A site that mixes exposed aromatic and aliphatic side chains with charged ones poses a double problem: a binder must cover the nonpolar surface while leaving the nearby charges paired or solvated. The target here was an ABC-2 type transport system ATP-binding protein from Actinomycetes, and the binder was a 72-residue minibinder. All structures and changes in binding came from computation, not measurement.

Target sequence: MTTSVRVTGLVKRHGRRLVLDGLDLSIGTGVTGLLGPNGAGKSTLLRCLATTLAPDTGSIRALGLDPARRDERTELRRRLGYLPQEPGPYPHFTAFDLVDYVAILKDMTDRRSRHREVRRVLAEVDLTDRAATRVRRLSGGMRRRLALAQALLGAPELLVLDEPTVGLDPEQRMRFRALVSRLGESRTVLLSTHQTEDVAALCERVVVLAGGRVAFDGTPAELAAVAAGHVWITASRPSGGLFWRTADGRYRVLDQRPPAAEPAEPSIEDGYLRCLGAAG

Starting binder sequence: SIKKELKEFFDDLGKRDPKDFPLKKEGVYSQKFTFYSYSPDMDGEYETDVKRFYDKNGKFKKVEVKITKPKN

Predicted structure:
């Protein structure tokens, strides 16, 4: 297995709050999902990998480069694309203008080659037909794809995407997932999400982050298997444990077997919830 | 330079077909906005101050661009 990113003993505090607690992680080509609750350290880890936040201790090796060393950090940034959770405002820009503007800020100062690159990334996210459209007139899904286009400038080998599907309706999420899947065929893609549906639909590998540490690392099927033998279905409302009523009127129960319950096949969500309980 | 290319960028923006923008009156129009850059030499939040100059017929003449690092 070729490792694109290796994180060793990574520590980060915000004030006295320990956010990353000696985290170890390895990621390769394809789409890896970083799953966990808000506050588990997902955005802090992604910012460290994107080189916008320095860790307190530990090490990162990304694409064979150490971002703690300035010359290697500069080279890594050229080969890295980053989609932050909150992109900035862009008044009166067309889609082309926004990507061109970001390309200038990325030191693409030769106009002819820069504009060729802008057109290339717009085509890659299926926005060529919208190049002259003002950003404010784009749908939320189109704006999300446009934000991804700017992250693709320079043909990066590593993509770091912070909560890229938040706020999208189901159709927009499906189109965005298809795009990310295509990018992952030849690149290393790490995306954060708190939604197991994104993991199920898109990720070849999933890492569960809890308490600033890796609680699970494997395939989505392996994550579901964490809950094997711990999922129950029953017609009667359980007296305890974690449960919810399903669309067929029965109850799905995690861990505590109710009387007369049938075993049920575990889901990714079931495995995820078990990982969070065990990390606690 | 990045500053030179941004001046050209905003100059082109101001000259673009006015059917996409309302006609301007003569004068100087200032616009400020912030942006977050993660380029190798401009990582972080920056403020761009763009001044656009228009003649008495509402025709765009030139732009001046200043980029600063916000205080704190």
């Amino acid at each position: 297995m070729t490792t694109s990113v290796r994180v060793t003993g990574l520590v980060k505090r915000h004030g006295r709050r320990l956010v990353l607690d000696g985290l170890d992680l390895s990621i390769g080509t394809g789409v890896t999902g970083l799953l966990g609750p808000n506050g588990a350290g997902k955005s802090t880890l992604l910012r460290c990998l994107a080189t916008t936040l320095a860790p307190d201790t530990g090490s990162i090796r990304a694409l064979g480069l150490d971002p703690a060393r300035r010359d290697e950090r500069t080279e890594l940034r050229r080969r890295l694309g980053y989609l932050p959770q909150e992109p900035g405002p862009y008044p009166h820009f067309t889609a082309f203008d926004l990507v061109d503007y970001v390309a200038i800020l990325k030191d693409m100062t030769d106009r002819r080659s820069r504009h060729r690159e802008v057109r290339r990334v717009l085509a890659e996210v299926d926005l060529t037909d919208r190049a002259a459209t003002r950003v404010r007139r784009l749908s939320g899904g189109m704006r999300r794809r446009l934000a991804l286009a700017q992250a693709l400038l320079g043909a990066p080998e590593l993509l770091v995407l912070d909560e890229p599907t938040v706020g999208l309706d189901p159709e927009q999420r499906m189109r965005f997932r298809a795009l990310v899947s295509r990018l992952g065929e030849s690149r290393t893609v790490l995306l954060s999400t708190h939604q197991t549906e994104d993991v199920a639909a898109l990720c070849e590998r999933v890492v569960v982050l809890a308490g600033g540490r890796v609680a699970f690392d494997g395939t989505p099927a392996e994550l579901a298997a964490v809950a094997a033998g711990h999922v129950w279905i029953t017609a009667s409302r359980p007296s305890g444990g974690l449960f919810w009523r399903t669309a067929d009127g029965r109850y799905r129960v995690l861990d505590q077997r109710p009387p007369a319950a049938e075993p049920a096949e575990p889901s990714i969500e079931d495995g995820y919830l078990r990982c969070l309980g065990a990390a606690g | 330079s990045i500053k030179k290319e941004l001046k050209e960028f905003f100059d082109d923006l101001g000259k673009r077909d006015p059917k996409d923008f309302p006609l301007k009156k003569e004068g100087v129009y200032s616009q400020k906005f912030t942006f977050y850059s993660y380029s190798p030499d401009m990582d972080g939040e920056y403020e761009t101050d763009v001044k656009r100059f228009y003649d008495k017929n509402g025709k765009f003449k030139k732009v001046e661009v200043k980029i600063t690092k916000p205080k704190n």

Each variant was built on the current lead, initially the starting binder, and compared with it. Mutations were carried forward only where stated.

## Variant 1: Y38F

Binder Tyr38, in a loop, rested against target Lys106. Introduced into this binder, Y38F was a neutral change for predicted binding. Phe38 lay against target Arg77 and Lys106, suggesting that the ring sufficed without its hydroxyl.

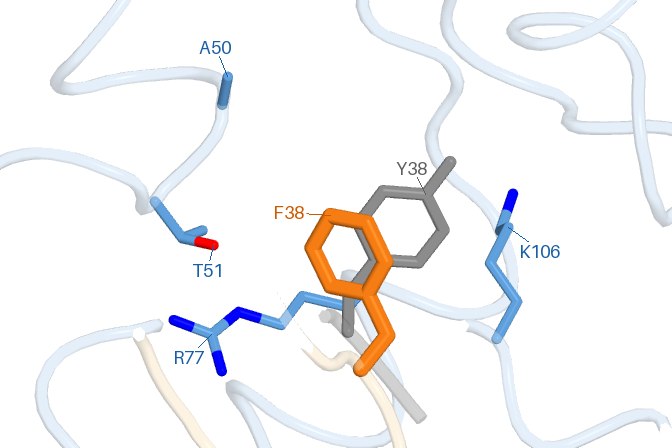
Y38F is shown with the old side chain in gray, the new one in orange, and target Ala50, Thr51, Arg77 and Lys106 in blue. Dashes in these pictures mark polar contacts in a single prediction; only those that persist from model to model count as bonds in the text.

## Variant 2: R16H and S39D

Arg16, in the binder's first helix, formed a salt bridge with target Asp97, while loop residue Ser39 grazed target Arg77 and Leu105. Introducing R16H and S39D decreased the predicted affinity. His16 made no lasting contact, and Asp39 sat near target Asp107. Either the lost charge pair or repulsion between the carboxylates could have been responsible.

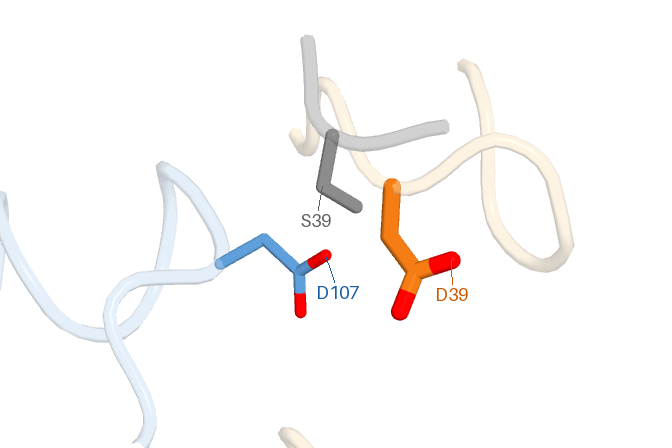
S39D is shown beside target Asp107.

## Variant 3: L6D and E8N

In the first helix, binder Leu6 lay against target Tyr101 and Ile104, and binder Glu8 paired with target Arg111. Together, L6D and E8N were unfavorable for modelled binding. Asp6 hydrogen-bonded to Tyr101 but left Ile104, Asn8 found no stable partner, and the binder shifted, shedding other contacts. Placing a carboxylate on nonpolar surface and removing a salt bridge were both plausible costs, but they were not separated.

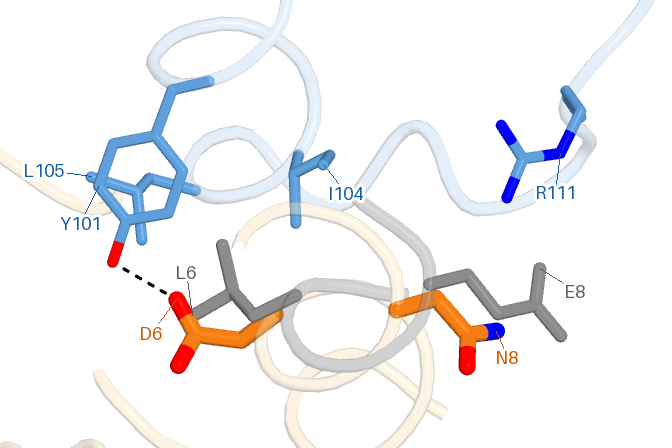
L6D and E8N are shown with target Tyr101, Ile104, Leu105 and Arg111.

## Variant 4: P40H

Binder Pro40, in a loop, touched target Thr74. With P40H in place, predicted binding stayed about level. His40 made a backbone hydrogen bond to target Arg70, which also gained a salt bridge with binder Asp43. These polar contacts may have offered little advantage over solvation by water.

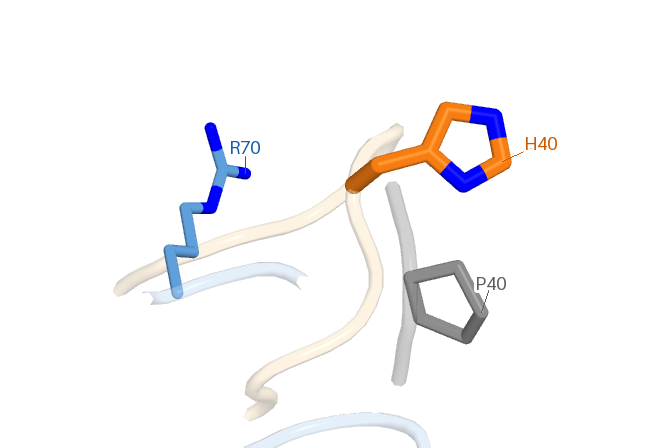
P40H is shown with target Arg70.

## Variant 5: L13F

Leu13, in the binder's first helix, contacted target Phe93. For L13F, the computed call was better, and this variant became the current lead. Phe13 reached both His92 and Phe93 of the target, probably because its broader ring covered more of this aromatic loop. Other contacts rearranged too: binder Phe33 met target Tyr90, and binder Tyr38 hydrogen-bonded to the backbone of target Ala50.

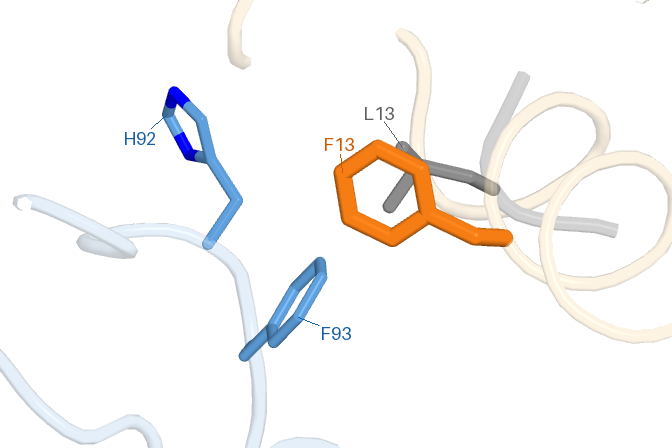
L13F is shown with target His92 and Phe93.

## Variant 6: I2M

Binder Ile2, at the start of the first helix, sat against target Ile104 and Leu105. Under the I2M variant, interaction with the target was predicted to be essentially unaffected. Met2 touched target Leu105 and Asp107, apparently trading one modest nonpolar contribution for another.

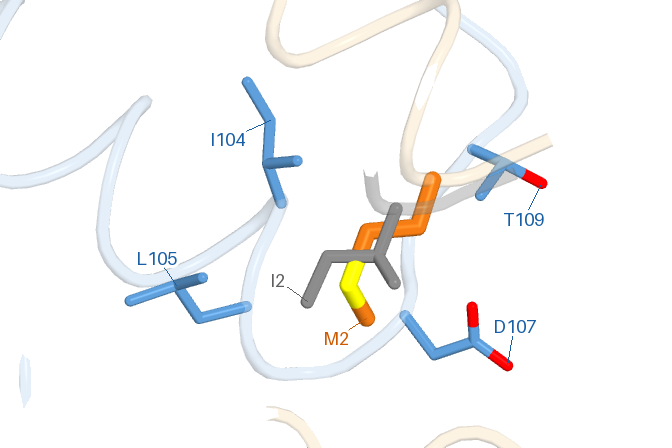
I2M is shown with target Ile104, Leu105, Asp107 and Thr109.

## Variant 7: Y36I and Y38F

Tyr36, in the binder's first strand, touched target Thr52 and hydrogen-bonded to Arg77. Binder Tyr38 contacted target Thr52, Arg77 and Lys106, with hydrogen bonds involving backbone atoms to Ala50, Arg77 and Leu105. Introduced together, Y36I and Y38F were a neutral change for predicted binding. Ile36 had no persistent partner, and Phe38 kept only its packing against Arg77, so the tyrosines' polar network probably contributed little net stability.

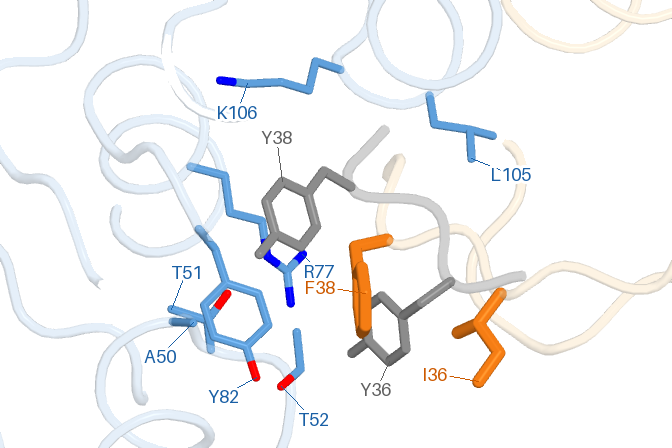
Y36I and Y38F are shown with target residues including Ala50, Thr52, Arg77 and Lys106.

## Variant 8: F33L

Binder Phe33, in the first strand, met target Tyr90 and Phe93. Introducing F33L decreased the computed affinity. Leu33 contacted target Tyr101 instead, suggesting that a smaller aliphatic side chain could not span the aromatic surface that the ring had reached.

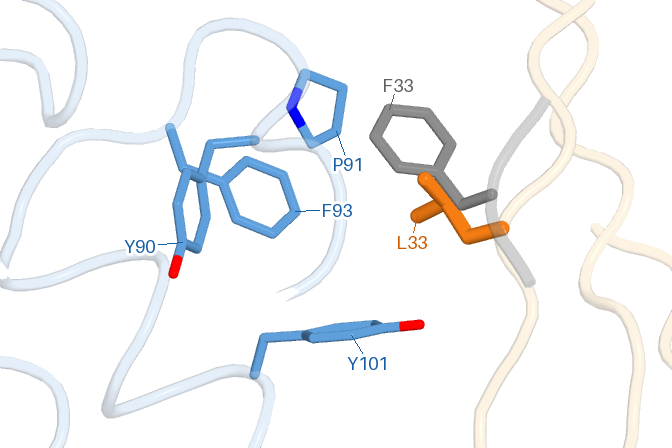
F33L is shown with target Tyr90, Pro91, Phe93 and Tyr101.

## Variant 9: I2L

Binder Ile2 still rested on target Ile104 and Leu105. I2L was neutral for predicted binding. Leu2 only brushed these residues and target Asp107 and Thr109, implying that close packing here was dispensable.

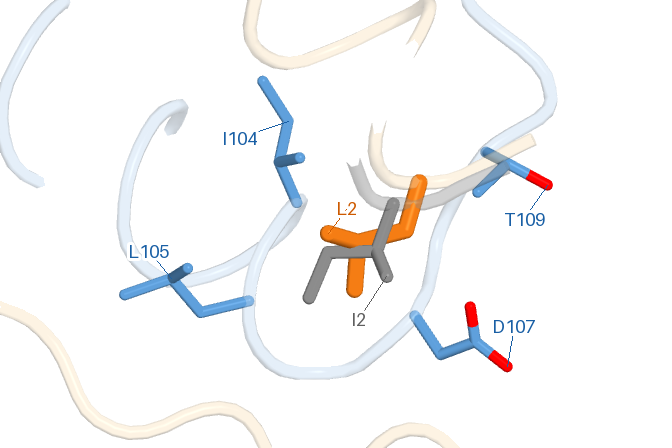
I2L is shown with target Ile104, Leu105, Asp107 and Thr109.

## Variant 10: P40E

In the current lead, Pro40 touched target Thr74 and made a backbone hydrogen bond to Arg70. With P40E in place, modelled binding held roughly steady. Glu40 lay along target Arg70 without forming a salt bridge. As with histidine, this loop position appeared tolerant.

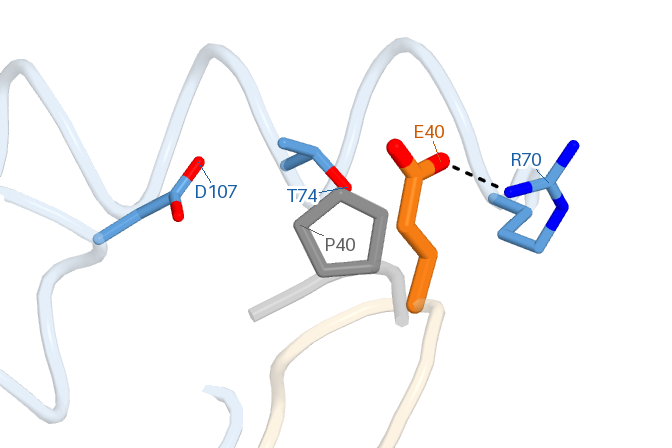
P40E is shown with target Arg70, Thr74 and Asp107.

## Variant 11: F33Y

The ring of binder Phe33 adjoined target Tyr90 and Phe93. For F33Y, the prediction was no appreciable difference. Tyr33 retained both partners. Set beside the leucine result, this suggested that the aromatic ring mattered and an added hydroxyl was tolerated.

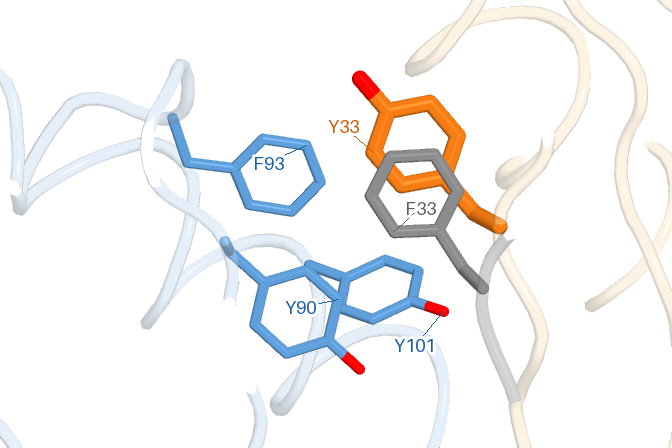
F33Y is shown with target Tyr90, Phe93 and Tyr101.

## Variant 12: F9V and D43L

Phe9, in the binder's first helix, nestled among target Phe93, Asp97, Tyr101 and Ile104. Binder Asp43, in a loop, formed salt bridges with target Arg73 and Arg77. Under F9V and D43L, interaction was predicted to be strongly disfavored. Val9 reached only Phe93, and Leu43 scarcely met Arg77. The short valine probably left a gap at the center of the interface, although the lost salt bridges may also have contributed.

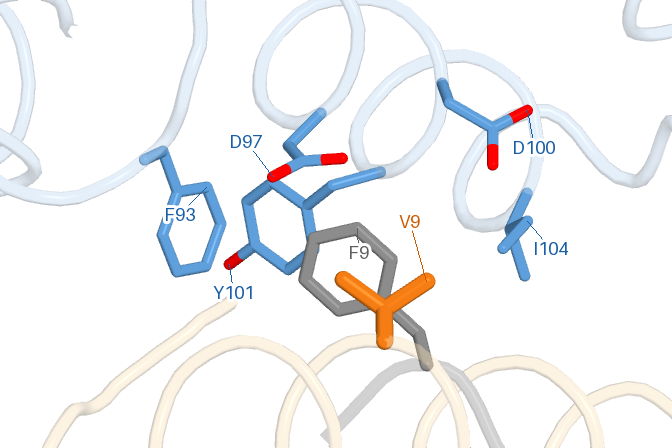
F9V is shown with target Phe93, Asp97, Asp100, Tyr101 and Ile104.

## Variant 13: I2W

Binder Ile2 bordered target Ile104 and Leu105. Introduced into the current lead, I2W was a setback for predicted binding. Trp2 kept both contacts, while binder Tyr38 lost interactions with target Ala50, Thr52 and Arg77. The bulky indole may have disturbed the binder's seating, but similar losses accompanied neutral variants, so the contacts did not settle the cause.

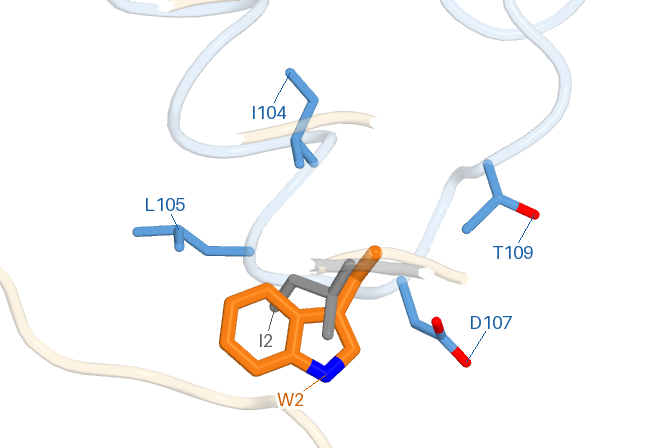
I2W is shown with target Ile104, Leu105, Asp107 and Thr109.

## Variant 14: I2M and P18A

Binder Ile2 touched target Ile104 and Leu105, whereas Pro18, late in the same binder helix, had no regular partner. Introducing I2M and P18A increased the predicted affinity, and both were carried forward. Met2 contacted target Ile104, Leu105 and Asp107, while Ala18 stayed off the interface. Because I2M alone had been neutral, the gain seemed to require P18A, either by itself or with Met2. The contacts offered no clear explanation, though replacing proline restores a backbone amide hydrogen and may have eased the helix.

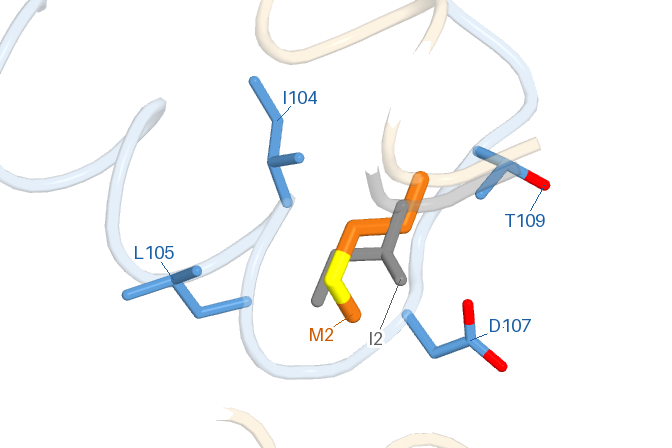
I2M is shown beside target Ile104, Leu105, Asp107 and Thr109.

## Variant 15: D17T

Binder Asp17, in the first helix, formed a salt bridge with target Arg134. D17T was favorable for predicted binding and was retained. Thr17 only skimmed target His92 and Arg134, so direct contacts did not account for the gain. One possibility was reduced charge crowding near binder Asp20, which paired with Arg134 in the resulting model.

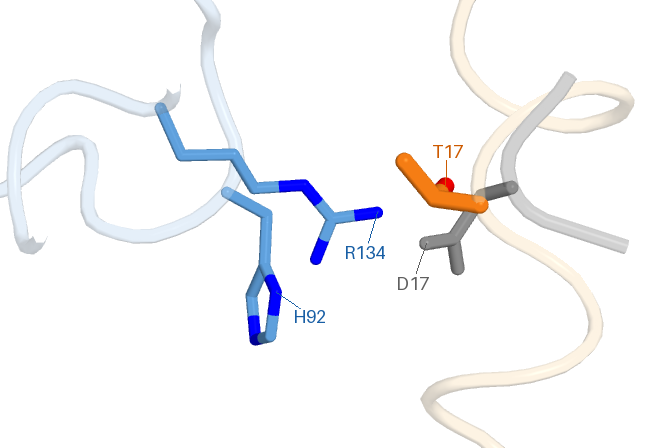
D17T is shown with target His92 and Arg134.

## The final design and the target's preferences

The best design carried I2M, L13F, D17T and P18A. It ranked far above the start in predicted binding, and its interface was modelled with confidence.

Final binder sequence: SMKKELKEFFDDFGKRTAKDFPLKKEGVYSQKFTFYSYSPDMDGEYETDVKRFYDKNGKFKKVEVKITKPKN

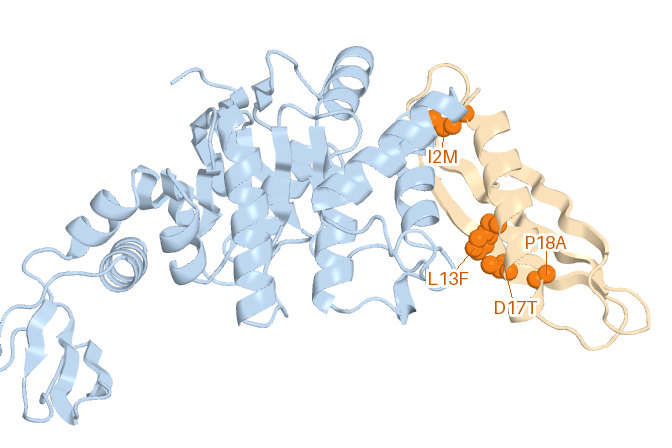
The final complex is shown with the target in pale blue, the binder in pale orange, and side chains that differ from the start as orange spheres.

The predictions favored a nonpolar helix face, comprising binder Leu6, Phe9, Phe10 and Phe13, laid across target His92, Phe93, Tyr101, Ile104 and Leu105. Near target Phe93, aromatic rings outperformed leucine: phenylalanine at binder position 13, and phenylalanine or tyrosine at 33. Complementary charges surrounded this core, with binder Glu5 and Glu8 meeting target Arg111, Glu5 also reaching Arg114, and binder Arg16, Asp20 and Asp43 pairing with target Asp97, Arg134 and Arg70, respectively.

Binder position 2 accepted isoleucine, leucine or methionine, and positions 36, 38 and 40 tolerated the substitutions tried. Late in the helix, the predictions favored Thr17 and, alongside Met2, Ala18, despite little direct contact. They argued against tryptophan at 2 and leucine at 33. On the evidence of paired mutations only, they also argued against placing aspartate at 6 or 39, shrinking Phe9, and removing the charges at 8, 16 or 43.